# Side-chain recognition between a minibinder and an ADF-H domain-containing protein

The target was an ADF-H domain-containing protein from Nematoda.

Target sequence: MHQKKMYSYLIFRISDDDTTIIVEKKGAKTAPYNEFVDELGKAVATGKECRYGCVDVSFNIHRQGAETSSALQKIIFVQMCPDEAPVRKRMLYASSVRGLKASLGLESLMQVQASDISDLDEKTIKHDLVSHQRV

Starting binder sequence: GRSKKEKLEKLIRLVRKLVDAMEEFYNNPFRSLAEKVEALERYEEILEELLEITGNGDGDEIASKVFDIFIDKNLSREERVIKILKIFLAN

This is the structural model for those sequences.
């Protein structure tokens, strides 16, 4: 998966003819998390479109008893479907997410289902990642 | 009457077919998008038949309610069948 190493985030859409999944946007390696949220929000701004996203989240964990924080970097997978999107689109995106994650080698990533950009609040995502952490 | 019982039996059969169609299109992780669209079209045909036999005019609202029931992770298959059946029986 060479694309993930070169970029901080990817945004995908299903083509208008429902035949392919397209990489619509690639974030520079140094792009911040909130750039991803802003770009995803622009892509679904009409409320009639859905998207997928894949983004690096970097944060520090301060463990009890430790003098310093540990740095963690995790990737999350986002399914963004506004509630007002056509049901056909919502169903197609919901059913295709597993295949897309498999093709990217990302089957084990935390998946976030979002209907609004507020569901991607950075503080909330980081807290969810800490509780979702695996060895 | 007799036709009311026959309508109910057909409705239950169609709702179970609808749930089967939805599960089919979710449970194939390697299906192409074309195959998923075909499965979605089969689902849509069953939903259209349900709307027709129950006299429902607002297919978009009902389709949304049905999808919300499907994505509710806390429901068993039989709970989904019952909730969907209730949507169509409310008419």
């Amino acid at each position: 998966m060479h694309q993930k190493k070169m970029y901080s985030y990817l945004i995908f859409r299903i083509s208008d003819d429902d035949t392919t999944i397209i990489v619509e946007k690639k974030g520079a390696k140094t792009a911040p998390y909130n750039e991803f949220v802003d770009e995803l929000g622009k892509a679904v701004a009409t409320g009639k479109e859905c998207r997928y996203g894949c983004v690096d989240v970097s944060f520090n964990i301060h463990r009890q008893g430790a003098e310093t924080s540990s740095a963690l970097q995790k990737i999350i997978f986002v399914q963004m479907c506004p509630d007002e999107a056509p049901v056909r689109k919502r169903m197609l995106y919901a059913s295709s997410v597993r295949g897309l994650k498999a093709s990217l080698g990302l089957e084990s990533l935390m998946q976030v289902q979002a209907s609004d950009i507020s569901d991607l609040d950075e503080k909330t995502i980081k807290h969810d990642l800490v509780s979702h952490q695996r060895v | 009457g007799r036709s009311k019982k026959e309508k109910l039996e057909k409705l239950i059969r169609l709702v179970r077919k609808l749930v089967d169609a939805m599960e089919e299109f979710y449970n194939n992780p390697f299906r192409s998008l074309a195959e998923k669209v075909e499965a979605l079209e089969r689902y849509e045909e069953i939903l259209e038949e349900l709307l027709e036999i129950t006299g429902n005019g607002d297919g978009d609202e009902i389709a949304s309610k049905v999808f919300d029931i499907f994505i509710d992770k806390n429901l068993s298959r039989e709970e989904r069948v019952i909730k969907i059946l209730k949507i169509f029986l409310a008419n």

All structures and outcomes described here were predicted by computation, and none was measured in an experiment.

1. The first candidate changed the binder's leucine 40 to lysine and alanine 63 to leucine, and it ranked lower than the starting design, which remained the template. Leu40, in helix 2, had rested against the target's Arg88 and Met91, and Ala63, in helix 3, against its Val87. The new complex could not be modelled reliably, so repulsion between the lysine and Arg88, or crowding by the leucine, was only conjecture.

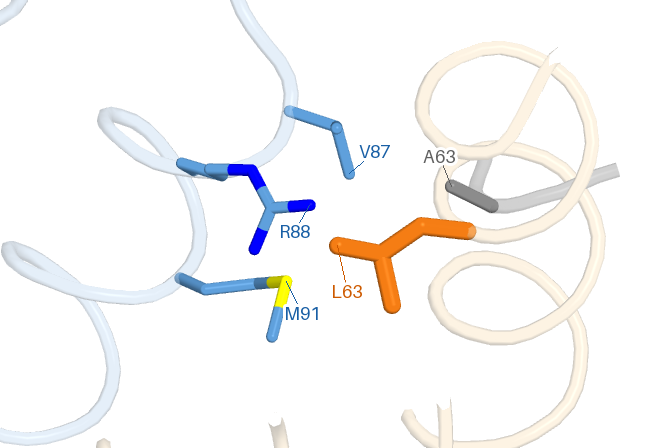
Alanine 63 to leucine near target Val87, Arg88 and Met91, with the old side chain in gray, the new one in orange and target residues in blue. Only one of the repeated predictions is pictured each time, with dashes for its possible hydrogen bonds; only those that persist from model to model count as bonds in the text.

2. With phenylalanine 25 to tyrosine and aspartate 68 to tyrosine, predicted affinity fell. In the template, Phe25 of helix 1 lay against target Met91 and Ser95, while Asp68 of helix 3 formed a salt bridge with target Arg90. No dependable binding geometry emerged. Removing the charge that paired with Arg90 was a plausible cost, although either edit could have been responsible.

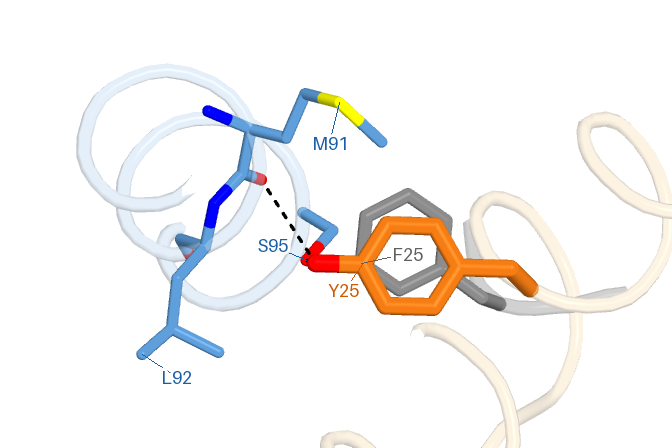
Phenylalanine 25 to tyrosine, with target Met91, Leu92 and Ser95.

3. Changing leucine 40 to isoleucine and phenylalanine 67 to tyrosine improved predicted binding greatly, and this candidate became the template. Ile40 kept the contacts with target Arg88 and Met91 and added Leu92. In helix 3, Tyr67 stayed on target Arg90 and Met91 but exchanged Ala94 for Val87. Elsewhere, the binder's Phe30 reached target Gly99 and its Val37 reached target Asp18, while its Ala63 drew away from Val87. The pair may have seated the binder more snugly around Met91 and Leu92, but neither edit was tried alone.

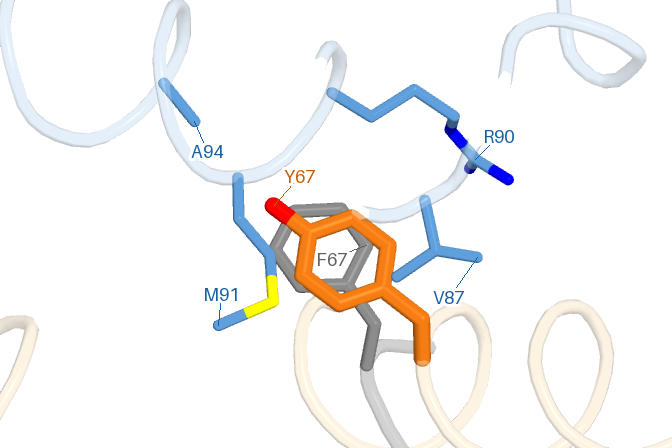
Phenylalanine 67 to tyrosine beside target Val87, Arg90, Met91 and Ala94.

4. A candidate carrying valine 37 to tyrosine and tyrosine 43 to tryptophan, both in helix 2, ranked far lower. Tyr37 retained the valine's contact with target Asp18 and also lay against Arg88, forming a hydrogen bond to it. Trp43 touched target Val87 as well as the original partner, Met91. These added contacts did not explain the loss, though the larger rings may have been hard to accommodate.

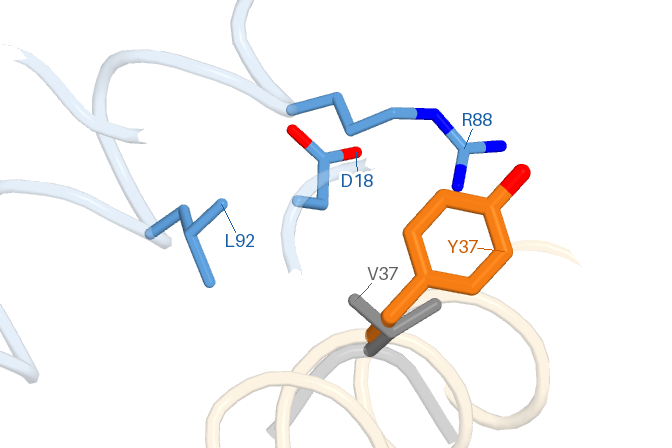
Valine 37 to tyrosine, with target Asp18, Arg88 and Leu92.

5. The single edit of lysine 36 to arginine reduced predicted binding. Lys36, in helix 2, had lain along target Leu92 and Ser95. Arginine hydrogen-bonded to the Ser95 backbone and touched Ser96, but left Leu92. The binder's Tyr26, Phe30 and Leu33 also lost contact with target Ser95, Gly99 and Asp18, respectively. Since the charge was conserved, the longer side chain and its broad guanidinium group probably disturbed the local fit.

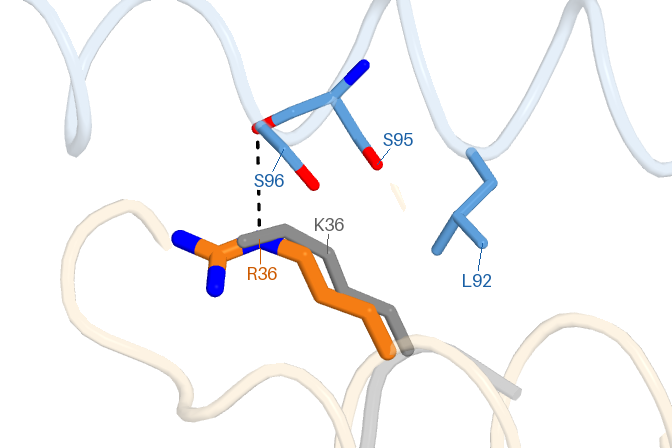
Lysine 36 to arginine near target Leu92, Ser95 and Ser96.

6. After the edits of tyrosine 26 to alanine and isoleucine 87 to valine, predicted affinity rose, and both were carried into the template. Tyr26, in helix 1, had covered target Ala94 and Ser95, whereas alanine made no persistent contact. The binder's residue 87, in helix 4, had no lasting partner on the target in either form. Removing a bulky ring might have let neighbouring residues settle, but the contacts neither explained the gain nor assigned it to one edit.

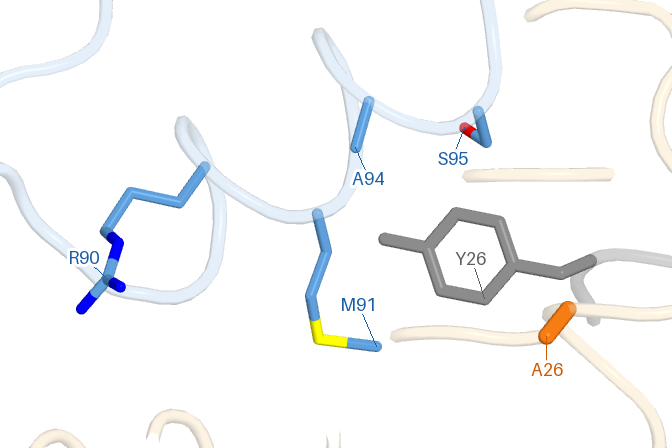
Tyrosine 26 to alanine, with target Arg90, Met91, Ala94 and Ser95.

7. When lysine 36 to arginine was combined with glutamate 41 to aspartate, predicted affinity fell sharply. The template's Lys36 now touched target Leu92 and hydrogen-bonded to Ser96 and the Ser95 backbone. Arginine kept the backbone bond but gave up the Leu92 contact and the Ser96 bond, and the binder's Phe30 parted from target Arg98 and Gly99. In helix 2, Asp41 preserved the glutamate's salt bridge with target Arg88. The visible losses thus centred on position 36, although the shorter acid could also have contributed.

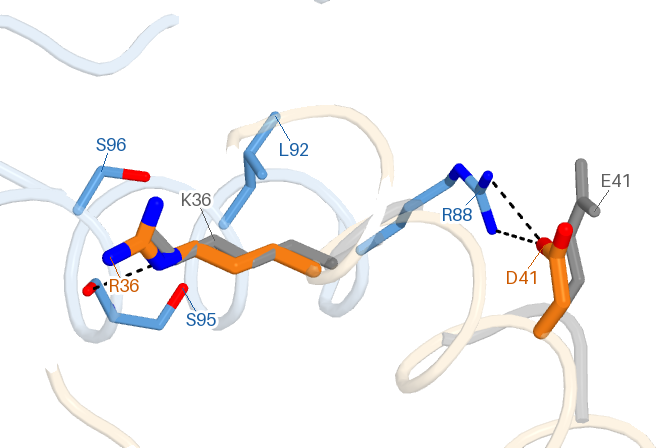
Lysine 36 to arginine and glutamate 41 to aspartate, with target Arg88, Leu92, Ser95 and Ser96.

8. Pairing phenylalanine 30 to arginine with lysine 36 to arginine greatly reduced predicted binding. From a binder loop, Phe30 had rested on target Arg98 and Gly99, and its replacement found no stable partner. Arg36 again lacked the lysine's contact with target Leu92 and its bond to Ser96. An aromatic ring can lie against an arginine or the exposed backbone of a glycine, so it probably suited this patch better than another positive charge.

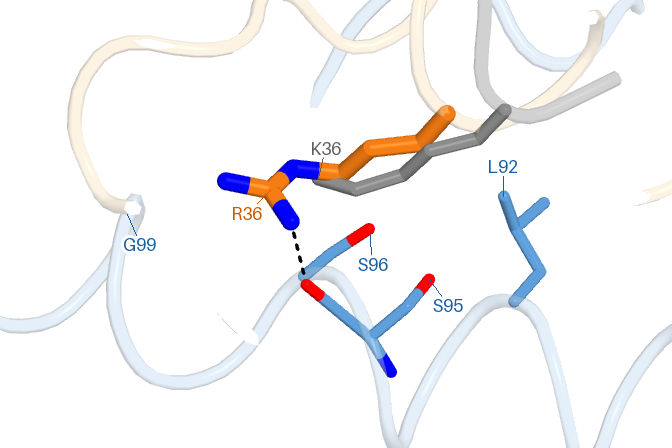
Lysine 36 to arginine beside target Leu92, Ser95, Ser96 and Gly99.

9. With leucine 33 to lysine as its only edit, the next candidate ranked far lower. Leu33, in helix 2, had nestled among target Ile14, Asp18, Thr19, Thr20 and Leu92. The lysine variant could not be placed on the target with confidence. Despite the nearby aspartate, this site appeared to favor a nonpolar group, perhaps because a partly buried charge must shed water at a high cost.

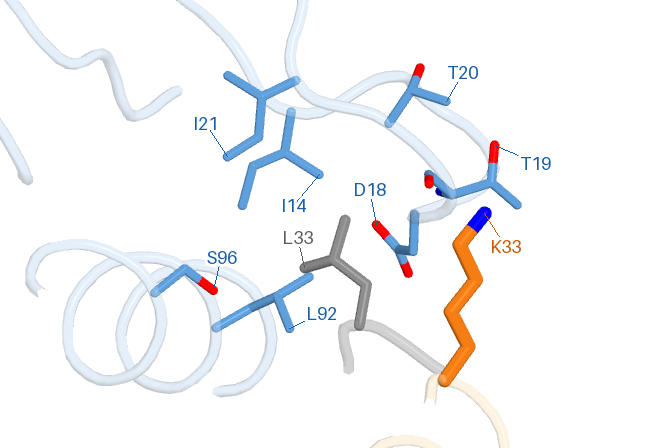
Leucine 33 to lysine, overlaid on the template's pose, among target Ile14, Asp18, Thr19, Thr20 and Leu92.

10. On changing tyrosine 67 to arginine, predicted affinity fell steeply. The ring had spanned target Val87, Arg90 and Met91, and without it the modelled arrangement was uncertain. The likely penalties were the loss of a flat packing surface and the arrival of a like charge beside Arg90.

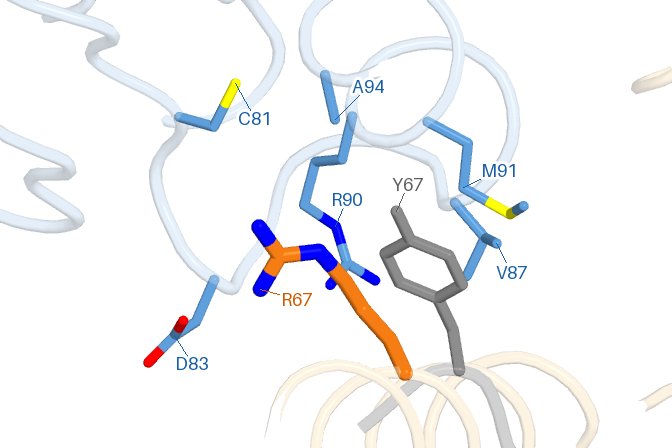
Tyrosine 67 to arginine, with target Asp83, Val87, Arg90 and Met91.

11. Proline 29 to glutamate and isoleucine 71 to glutamine left predicted binding essentially unchanged, so the template was retained. In the loop, Glu29 kept the proline's contact with target Arg98 and added a salt bridge to it. Position 71, in helix 3, only grazed the target, at Arg90 before and Gln113 afterwards. The binder's Lys36 lost its hydrogen bonds to target Ser95 and Ser96, which may have offset the new ion pair.

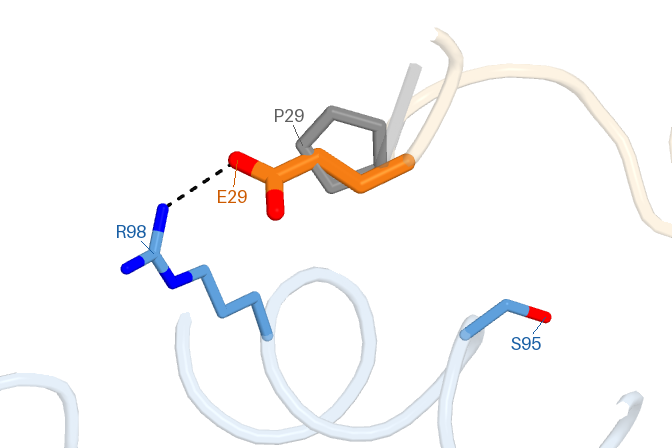
Proline 29 to glutamate near target Ser95 and Arg98.

12. Editing phenylalanine 25 to isoleucine gave a candidate that ranked lower. Where the ring had pressed against target Met91 and Ser95, isoleucine merely brushed them, and the binder's Lys36 lost its hydrogen bond to target Ser96. Hydrophobic character alone seemed insufficient here without the reach and shape of the ring.

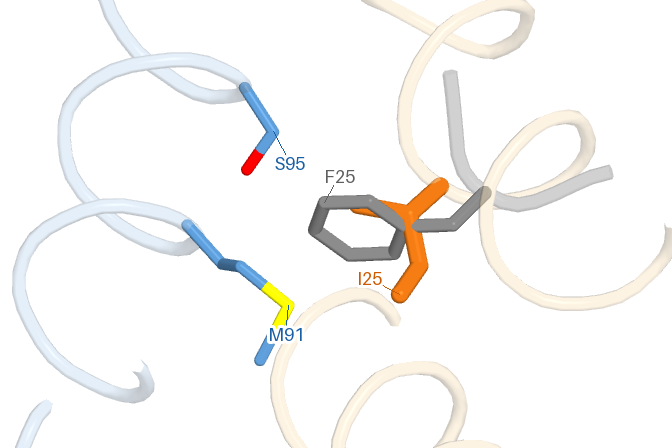
Phenylalanine 25 to isoleucine, with target Met91 and Ser95.

13. For phenylalanine 25 to valine together with leucine 33 to lysine, predicted binding was much reduced. No trustworthy model of the complex resulted. Valine was probably too short to replace the ring on target Met91 and Ser95, but the lysine, replacing the leucine by target Ile14 and Leu92, had already caused a large drop alone.

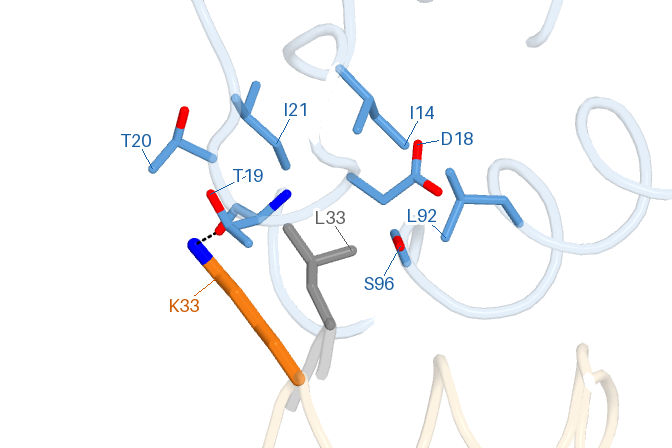
Leucine 33 to lysine near target Ile14, Asp18, Thr19, Thr20 and Leu92.

14. Phenylalanine 25 to tyrosine was next joined by alanine 63 to asparagine, and predicted affinity fell. Tyr25 stayed against target Met91 and Ser95 and hydrogen-bonded to the Met91 backbone, while Asn63 met target Val87 more fully than alanine had. The binder's Lys36 now leaned on target Ser96 but lost its hydrogen bonds to that residue and Ser95. This exchange may have been unfavorable, although candidate 11 had lost the same bonds without a net penalty.

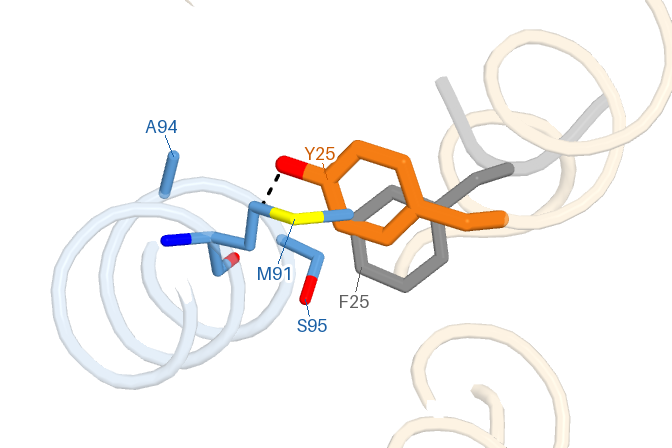
Phenylalanine 25 to tyrosine beside target Met91, Ala94 and Ser95.

15. The loop edits of proline 29 to isoleucine and phenylalanine 30 to glutamate reduced predicted binding. Both original residues had touched target Arg98, and Phe30 had also covered Gly99. Ile29 only skimmed target Ser95, and Glu30 held no lasting contact despite a charge complementary to Arg98. As with candidate 8, the result suggested that packing mattered more than charge at position 30, though losing the proline's rigidity could also have counted.

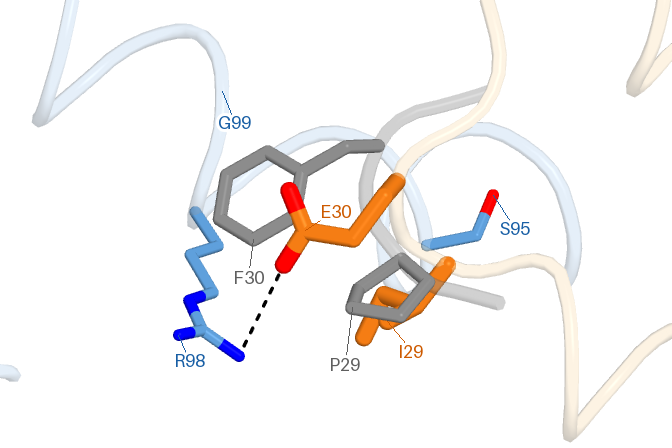
Proline 29 to isoleucine and phenylalanine 30 to glutamate, with target Ser95, Arg98 and Gly99.

16. A candidate combining phenylalanine 25 to leucine with leucine 33 to lysine ranked far lower. Like the others bearing Lys33, it had no well-defined position on the target. The charge introduced near target Ile14 and Leu92 was probably enough to account for this, obscuring how well leucine could substitute on Met91 and Ser95.

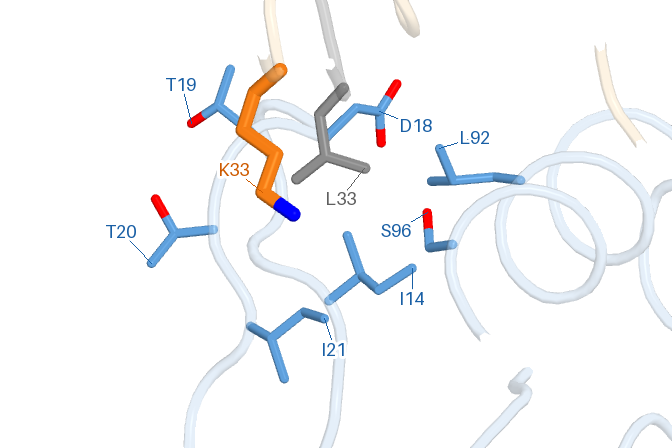
Leucine 33 to lysine, with target Ile14, Asp18 through Ile21, Leu92 and Ser96.

17. The lone edit of valine 19 to histidine improved predicted binding and entered the template. Neither side chain at this helix 1 position made sustained contact with the target, so the interface offered no direct explanation. An indirect effect on the binder's own helices was possible.

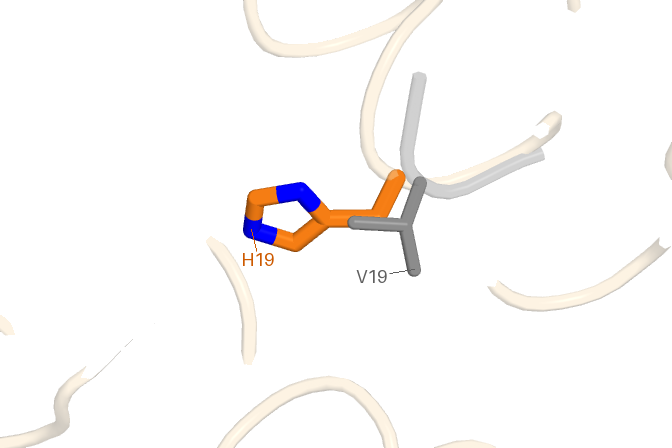
Valine 19 to histidine, with no target residue near enough to be shown.

18. With phenylalanine 25 to leucine and leucine 33 to valine, predicted affinity fell markedly. Leu25 touched target Ser95 but no longer Met91. Val33 retained target Asp18, Thr19 and Leu92 but fell short of Ile14 and Thr20. The binder's Lys36 traded its hydrogen bonds to target Ser95 and Ser96 for simple contact with Ser96, its Ile40 left target Arg88, and its Val37 gained target Leu92. Both replacements were nonpolar, so their smaller size was the likelier problem.

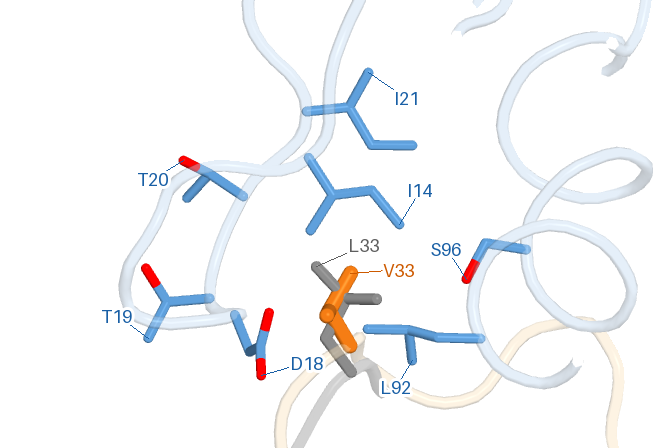
Leucine 33 to valine among target Ile14, Asp18, Thr19, Thr20 and Leu92.

The best design overall was candidate 17, which ranked far higher than the starting binder and had a confidently predicted interface. It carried valine 19 to histidine, tyrosine 26 to alanine, leucine 40 to isoleucine, phenylalanine 67 to tyrosine and isoleucine 87 to valine.

Final binder sequence: GRSKKEKLEKLIRLVRKLHDAMEEFANNPFRSLAEKVEAIERYEEILEELLEITGNGDGDEIASKVYDIFIDKNLSREERVIKILKVFLAN

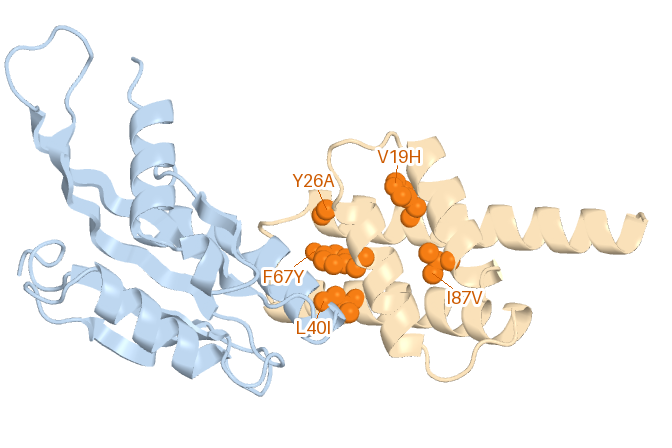
The whole final complex, with the target in pale blue, the binder in pale orange and the side chains that differ from the start as orange spheres.

The predictions favored a binder that fitted nonpolar and aromatic side chains around target Met91 and Leu92. Phenylalanine at binder position 25 covered Met91 and Ser95, and leucine at 33 filled the site between target Ile14, the Asp18 to Thr20 loop and Leu92. Isoleucine at 40 and tyrosine at 67, favored as a pair, joined the binder's Tyr43 against the target helix bearing Met91. Around this core, the preferred design kept Lys36 hydrogen-bonded to target Ser95 and Ser96, Pro29 and Phe30 against target Arg98, Val37 on target Asp18, and Asp68 paired with target Arg90. Histidine at 19, and alanine at 26 together with valine at 87, were also favored, for reasons the contacts did not reveal.

The predictions disfavored a positive charge at binder position 33 or 67, arginine at 36 and a smaller aliphatic residue at 25. On the weaker evidence of paired edits, they also argued against tyrosine at 25, a charge at 30, valine at 33 and greater bulk at 37 and 43. Preserving the close fit generally served predicted binding better than adding a hydrogen bond or salt bridge.